Redesigning a nanobody against an Oxynema Hpt domain protein

The target is an Hpt domain-containing protein from Oxynema, and the sequence shown may be just one domain of it.

Target sequence: MFDFERLEEISGGDLEFQREILEAFLEDSRETLVRVRQSWQSQDAGAIADGAHQIKGSSSNVGASSIQKIALELESQAKQGNLTDTLACIEGLEEQLDGVSLFIRERLSA

Starting nanobody (VHH): QVQLVESGGGLVQVGGSLRLSCVVSGSISSFPEMGWYRQAPGKRREMVADIITPTVIEYAGSVKGRFTISRDNAKKTSYLQMNNVKPEDTGVYYCRLNDLGDYWGQGTQVTVSS

Folding the sequences together gives this model.
């Protein structure tokens, strides 16, 4: 799910700050992914690639390494005009963002 | 707690096959990242194969086309099928679970003999 070394680095071991970083990332990424799913429905490969690029960048910054890898694949598929597998990548991102929510609840609350 | 136990290592002839297994005990999420890493003597640990989702799977370039990673979610087990093994595949193979934490197995030795 995470590059835990990176996550520790950016939070300085402060779990409350780590939670705040991940909550902001989760909110922003879910909003972007809603737009990516809409772009998939309209077959807009350029908009899919742009949203995937944004999620890839923000996930790299916070150490969400699983999301980063899925976003990279989604961006690559969309840039090639290959939309056959992009829905599976979108669904994988949705699942991994739910995993971030679970991590916050189980490891960073209280 | 979460524990990973590898099995299936041993001695194999060049060009032969082995299947490694990793059984996970303890509580895991519904979307764990599972992988196999290896370390040869005097070298750093390197990724061999990694399953991020059912459709996003990574392989090291040196094993692509020869090794296949898979998992059985009901058994909480990851597999590494090693075909057409080469001397450079010799090393200790570690199972990794990257989930709510970063967990590693104890390692299993694979030795490729000529």
């Amino acid at each position: 799910m995470f590059d835990f070394e990176r996550l520790e680095e950016i939070s300085g071991g402060d779990l409350e700050f780590q939670r705040e970083i991940l909550e902001a990332f989760l909110e922003d990424s879910r909003e972007t992914l809603v737009r990516v799913r809409q772009s998939w429905q309209s077959q807009d490969a350029g908009a899919i690639a742009d949203g995937a690029h944004q999620i890839k960048g923000s996930s790299s910054n916070v150490g969400a390494s699983s999301i980063q890898k899925i976003a990279l694949e989604l961006e690559s598929q969309a840039k090639q005009g290959n939309l056959t597998d992009t829905l599976a990548c979108i669904e994988g991102l949705e699942e991994q963002l739910d995993g971030v929510s679970l991590f916050i609840r189980e490891r960073l609350s209280a | 707690q979460v524990q990973l136990v590898e099995s299936g290592g041993g001695l194999v002839q060049v060009g032969g096959s082995l299947r490694l297994s990793c059984v996970v005990s303890g509580s895991i999420s519904s979307f764990p990242e599972m992988g196999w890493y290896r370390q040869a003597p005097g070298k750093r640990r390197e990724m061999v194969a990694d399953i991020i989702t059912p459709t996003v799977i990574e392989y090291a370039g040196s094993v692509k086309g020869r090794f296949t990673i898979s998992r059985d979610n009901a058994k909480k087990t990851s597999y590494l099928q090693m075909n057409n093994v080469k001397p450079e595949d010799t090393g200790v193979y570690y199972c990794r679970l990257n989930d709510l934490g970063d967990y590693w197995g104890q390692g299993t030795q694979v030795t490729v003999s000529s």

Numbering runs sequentially along each chain, not by an antibody scheme. The site comprises the target's N-terminal Met1 and Phe2, nearby Phe4, and a helical surface spanning Ser65 to Glu73 and Asp85 to Arg107. Initially the binder's CDR2 lies against target Ser66, Lys69 and Ile70, its CDR1 reaches Gln96 and Gly99, and its CDR3 meets the N-terminus, Leu102 and Phe103.

All structures and binding effects here are computed, not measured. Each trial mutates the best binder so far, called the incumbent, and is compared with it.

Trial 1. Together, E58L in CDR2 and L100I in CDR3 leave a much weaker predicted binder. Glu58 rests against target Lys69, while Leu100 packs against target Leu102 and Phe103 and hydrogen-bonds through its backbone to Arg107. The variant cannot be placed reliably on the target. Lost charge complementarity or altered branching could be responsible, but neither mutation can be singled out.

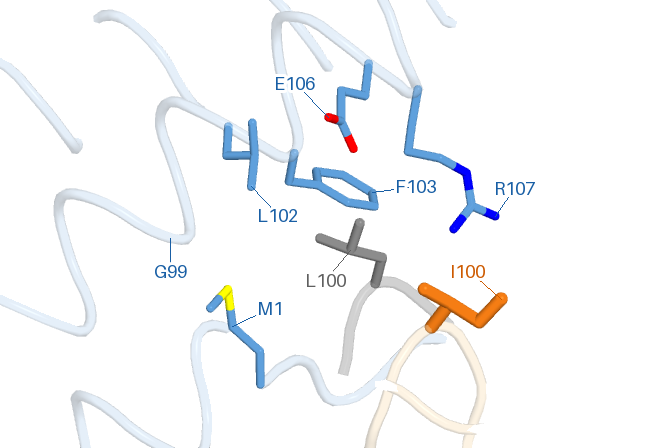
L100I near target Leu102, Phe103 and Arg107, with the old side chain gray, the new one orange and target residues blue. Dashes in these pictures mark polar contacts in a single prediction; the discussion ignores those that don't recur across predictions.

Trial 2. As far as predicted binding goes, D102T in CDR3 is highly detrimental. Asp102 lies against target Phe4, whereas threonine yields no dependable binding geometry. Its branched side chain may fit the loop poorly, though the contacts do not establish this.

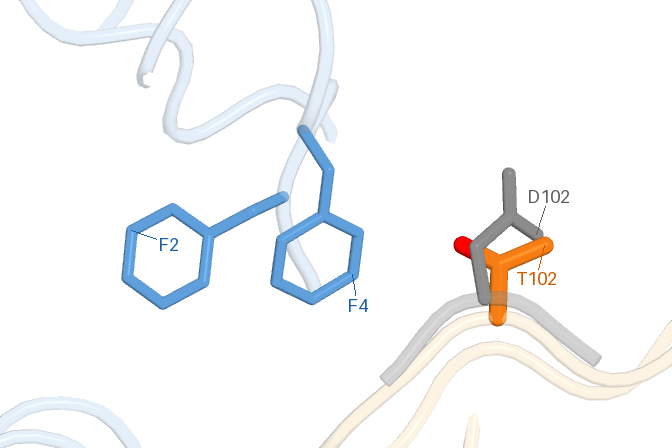
D102T beside target Phe2 and Phe4.

Trial 3. It seems that V56A, placed in the incumbent's CDR2, is very unfavorable to modelled binding. Val56 leans on target Glu73, but alanine makes no lasting contact. A new hydrogen bond from binder Glu33 to the target's Met1 backbone does not compensate, suggesting that valine's bulk helps seat the loop.

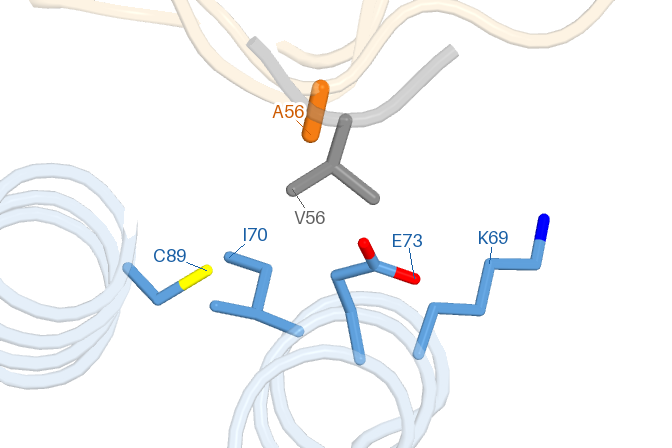
V56A near target Lys69, Ile70 and Glu73.

Trial 4. N98L in CDR3 leaves a weaker predicted binder. The Asn98 side chain hydrogen-bonds to the backbone of target Met1 and Phe2. Leucine touches both and keeps the main-chain bond to Met1, but has no polar group to offer. Exposed backbone here apparently needs a hydrogen-bonding partner.

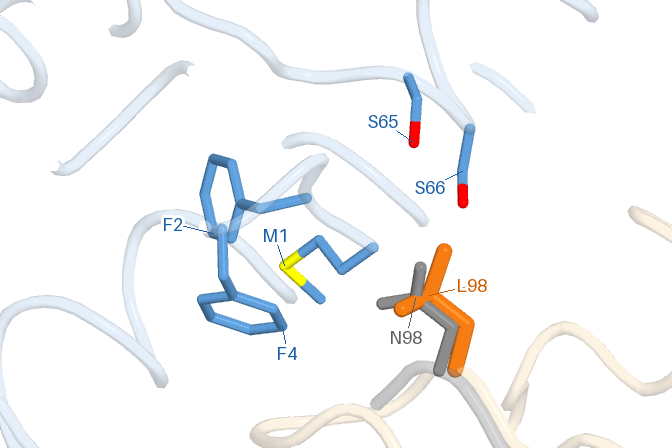
N98L beside target Met1, Phe2 and Phe4.

Trial 5. For computed binding, L100Y is detrimental. Tyrosine packs against target Met1, Phe103 and Arg107, but gives up leucine's contact with Leu102 and its backbone bond to Arg107. Binder Asn98 also stops packing against Met1. The larger ring probably sits less snugly in this hydrophobic patch.

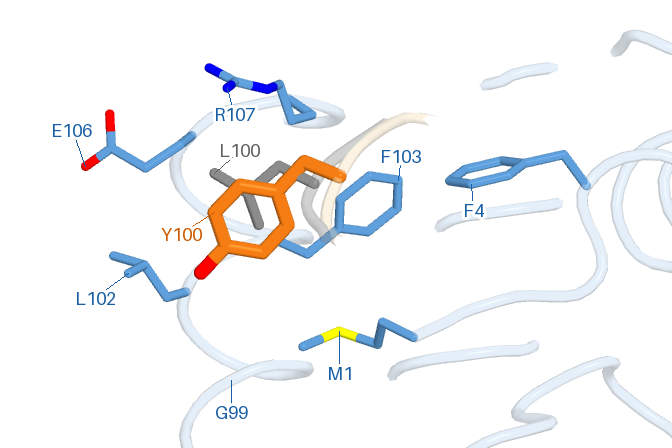
L100Y among target Met1, Leu102, Phe103 and Arg107.

Trial 6. G101N in CDR3 appears unfavorable to binding in the model. Glycine only grazes target Phe4 and Arg107, while asparagine hydrogen-bonds to Arg107, and binder Glu33 gains a bond to Met1. However, binder Asn98 loses its main-chain bond and packing with Met1, and Leu100 its bond to Arg107. Glycine may permit the loop shape those contacts require.

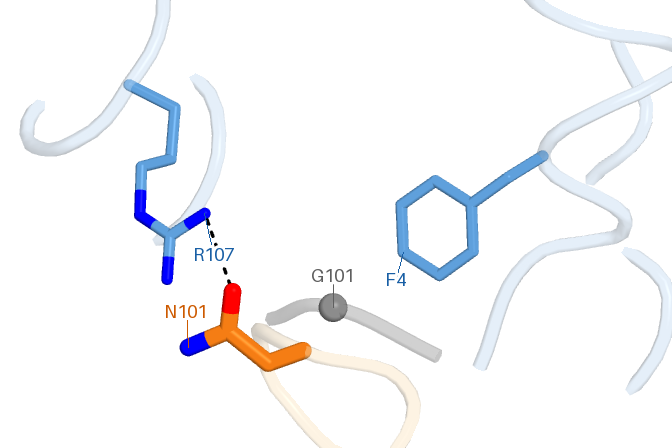
G101N near target Phe4 and Arg107.

Trial 7. F31Y in CDR1 and T55Q in CDR2 together give a stronger predicted binder, which becomes the incumbent. Phe31 touches target Met1 and Gly99, with a backbone bond to Gln96. Tyrosine instead lies along target Glu95, Asp98, Gly99 and Leu102, a partly polar surface that may suit its hydroxyl. Gln55 touches target Ala88, as threonine does. This trial alone cannot apportion the credit.

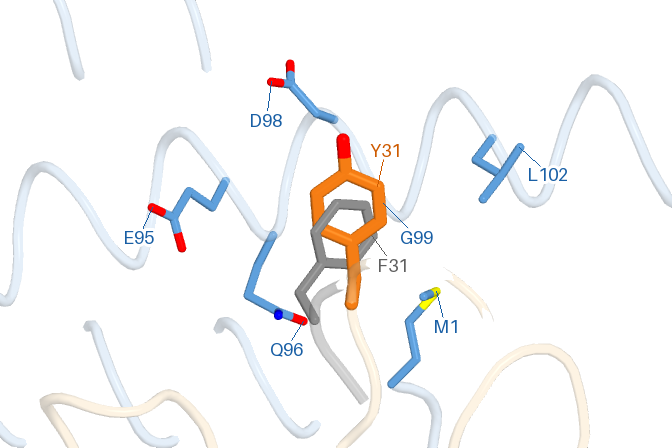
F31Y beside target Glu95, Asp98, Gly99 and Leu102.

Trial 8. As far as predicted binding goes, I52V in CDR2 is beneficial, and it is carried forward. Both side chains pack against target Ser66, Lys69 and Ile70, so the contacts do not explain the gain. Being one carbon smaller may simply let valine fit more comfortably.

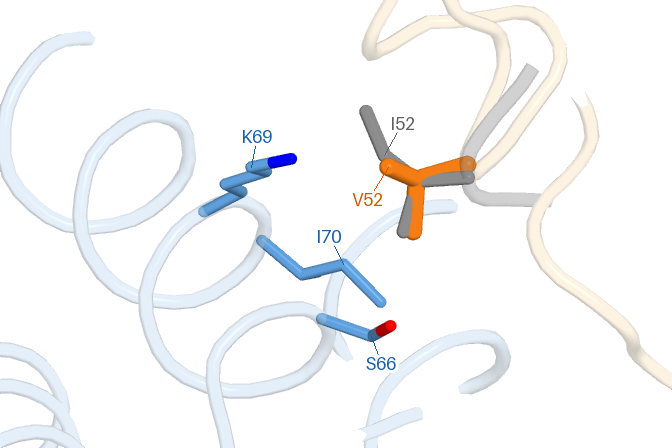
I52V against target Ser66, Lys69 and Ile70.

Trial 9. It seems that Q55M is inconsequential for modelled binding, so the incumbent stands. Gln55 now touches target Asp85 and Ala88, and methionine retains only Asp85. Neither the amide nor the Ala88 contact appears essential.

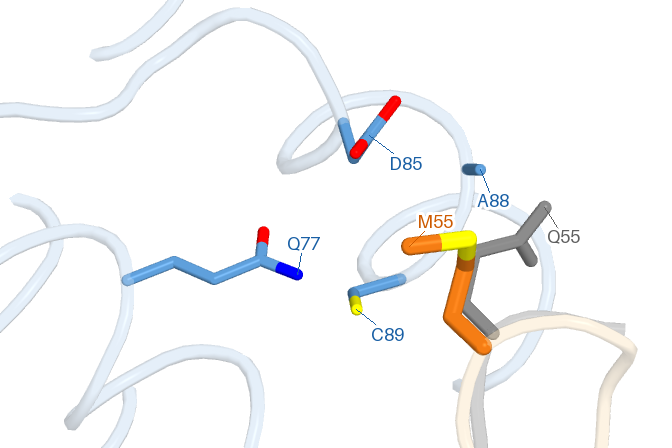
Q55M near target Asp85 and Ala88.

Trial 10. T53I in CDR2 produces a stronger predicted binder and a new incumbent. Threonine packs against target Ile70, and isoleucine keeps that contact while reaching Cys89. Replacing a hydroxyl with more hydrocarbon plausibly fills this nonpolar spot better.

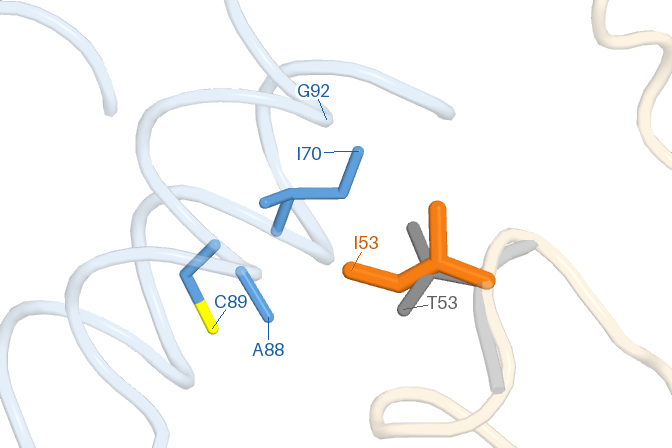
T53I beside target Ile70 and Cys89.

Trial 11. For computed binding, V52Y combined with N98F is highly detrimental. Val52 packs against target Ser66, Lys69 and Ile70, and Asn98 hydrogen-bonds to the target's N-terminus, but with both rings installed no credible complex emerges. Crowding and lost hydrogen bonds are possible causes that cannot be separated here.

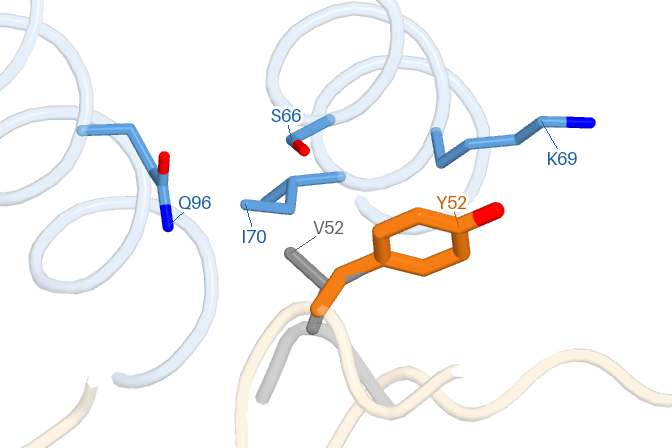
V52Y near target Ser66, Lys69, Ile70 and Gln96.

Trial 12. N98D appears inconsequential for predicted binding and is not retained. Aspartate preserves asparagine's hydrogen bonds to the backbone of target Met1 and Phe2, and also packs against Met1. Set beside leucine, it suggests that a short polar side chain matters more than its charge.

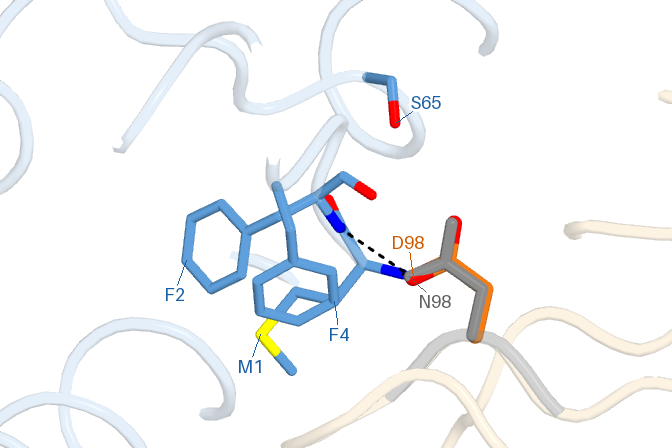
N98D beside target Met1 and Phe2.

Trial 13. Q55T leaves an about equally good predicted binder, and the incumbent stays. The restored threonine gives up target Asp85 and Ala88 and only brushes Glu73 and Cys89. Since reverting costs little, F31Y probably supplied the gain in trial 7, although the background has changed since.

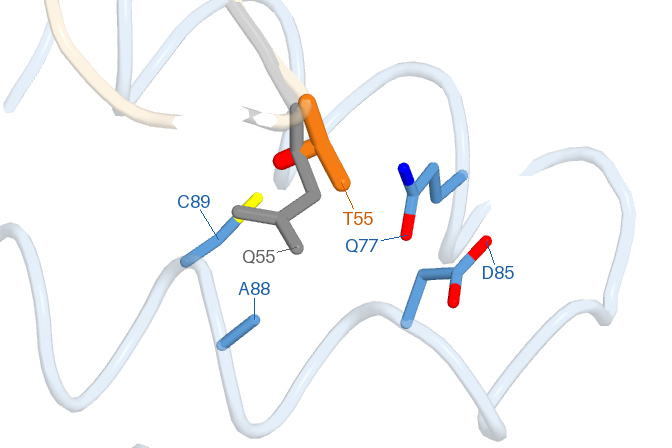
Q55T near target Asp85, Ala88 and Cys89.

Trial 14. As far as modelled binding goes, Q55V is neutral, so glutamine remains. Valine touches the same target residues, Asp85 and Ala88. The position seems largely indifferent to length and polarity.

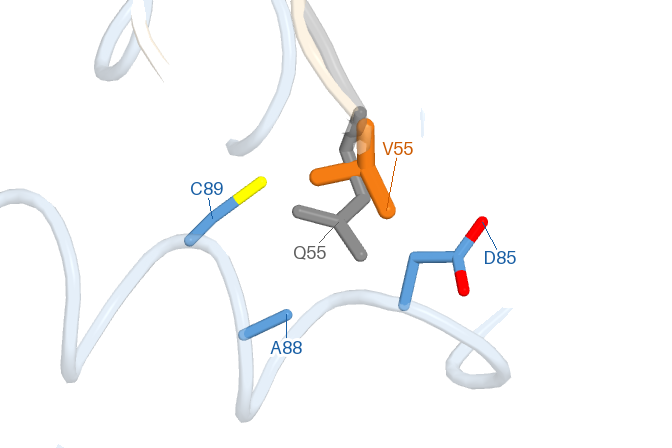
Q55V against target Asp85 and Ala88.

Trial 15. It seems that D102S, placed in the incumbent, is inconsequential for predicted binding, and it is not adopted. Serine touches target Phe4 as aspartate does, so the charge looks dispensable. This points to branching as threonine's problem in trial 2, though that was an earlier incumbent.

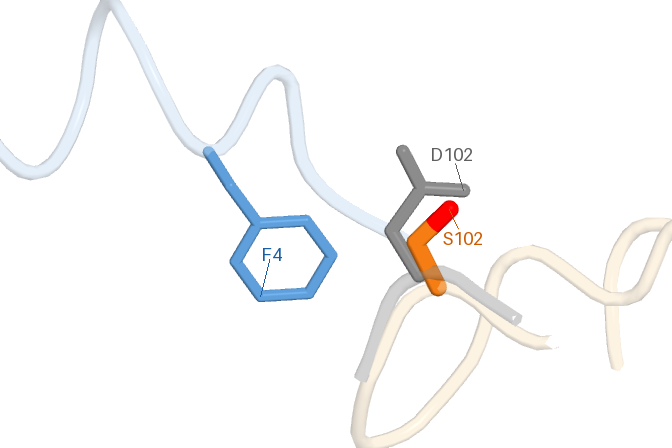
D102S beside target Phe4.

Trial 16. E33D in CDR1 leaves a weaker predicted binder. Glu33 hydrogen-bonds to target Ser66 and forms a salt bridge with Lys69. Aspartate keeps Ser66 and bonds to the Met1 backbone, but the salt bridge disappears, as does binder Val52's contact with Lys69. The shorter acid probably cannot reach the lysine.

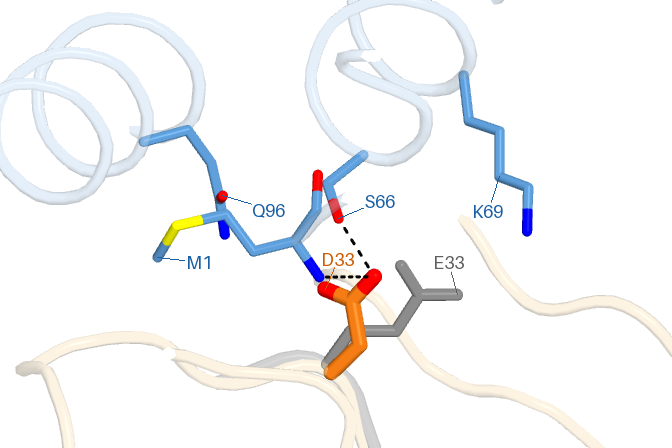
E33D near target Met1, Ser66 and Lys69.

Trial 17. For computed binding, N98Y is detrimental. The main-chain bond to target Met1 survives, but the side-chain bonds to Met1 and Phe2 do not. Tyrosine's hydroxyl presumably lies too far out to substitute for asparagine's amide.

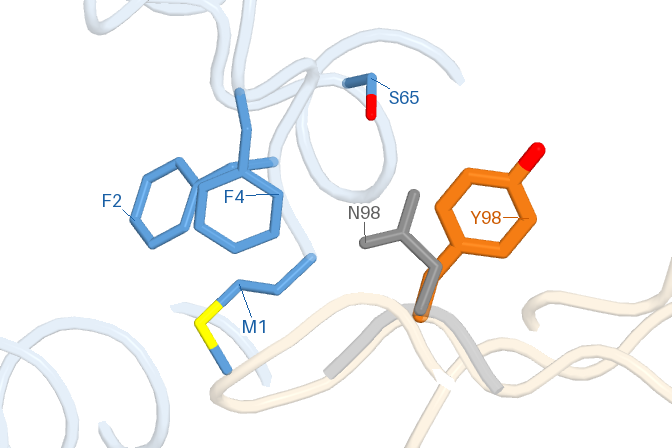
N98Y beside target Met1, Phe2 and Phe4.

Trial 18. S30Y in CDR1 together with V52Q appears very unfavorable to predicted binding. Ser30 skims target Glu95, whereas tyrosine rests on target Asp98. Gln52 keeps target Ser66 and Ile70 but trades Lys69 for Gln96. Binder Glu33 and Leu100 gain packing against Lys69 and Met1 respectively, while Gln55 loses Ala88. A longer, polar residue at 52 may unsettle CDR2, but S30Y could equally contribute.

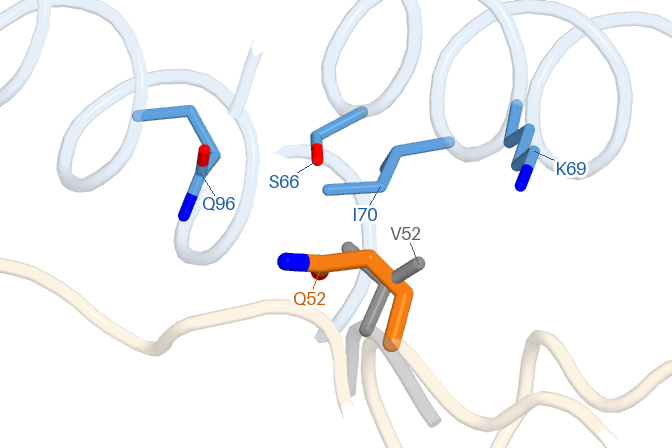
V52Q among target Ser66, Lys69, Ile70 and Gln96.

The best design is the incumbent from trial 10, carrying F31Y, I52V, T53I and T55Q. It is predicted to bind far better than the starting nanobody, with a confidently modelled interface.

Final sequence: QVQLVESGGGLVQVGGSLRLSCVVSGSISSYPEMGWYRQAPGKRREMVADIVIPQVIEYAGSVKGRFTISRDNAKKTSYLQMNNVKPEDTGVYYCRLNDLGDYWGQGTQVTVSS

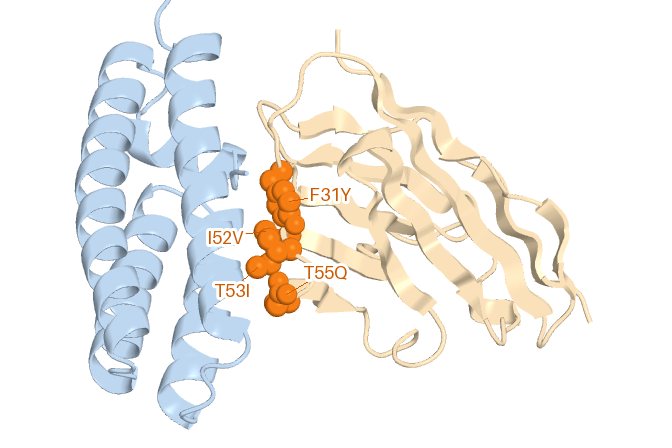
The whole final complex, with the target pale blue, the binder pale orange and side chains differing from the start as orange spheres.

The predictions favor aliphatic side chains of closely matched size around target Ile70: valine at binder position 52, isoleucine at 53 reaching Cys89, and valine at 56 extending to Glu73. Target Lys69 forms salt bridges with binder Glu33 and Asp50, and position 33 appears to need glutamate's length. Tyrosine is probably preferred at binder position 31, which in the final model packs against target Glu95 and bonds through its backbone to Gln96. Position 55 tolerates varied chemistry.

In CDR3, the predictions favor asparagine or aspartate at 98 to hydrogen-bond with the target's N-terminal backbone, leucine at 100 against target Leu102 and Phe103, glycine at 101, and aspartate or serine at 102 beside target Phe4. Binder Tyr103, never varied, hydrogen-bonds to target Arg107. The changes to avoid are shortening binder residues 33 or 56, placing bulky side chains at 98, a ring at 100, asparagine at 101 or threonine at 102, and, less certainly, enlarging residue 52.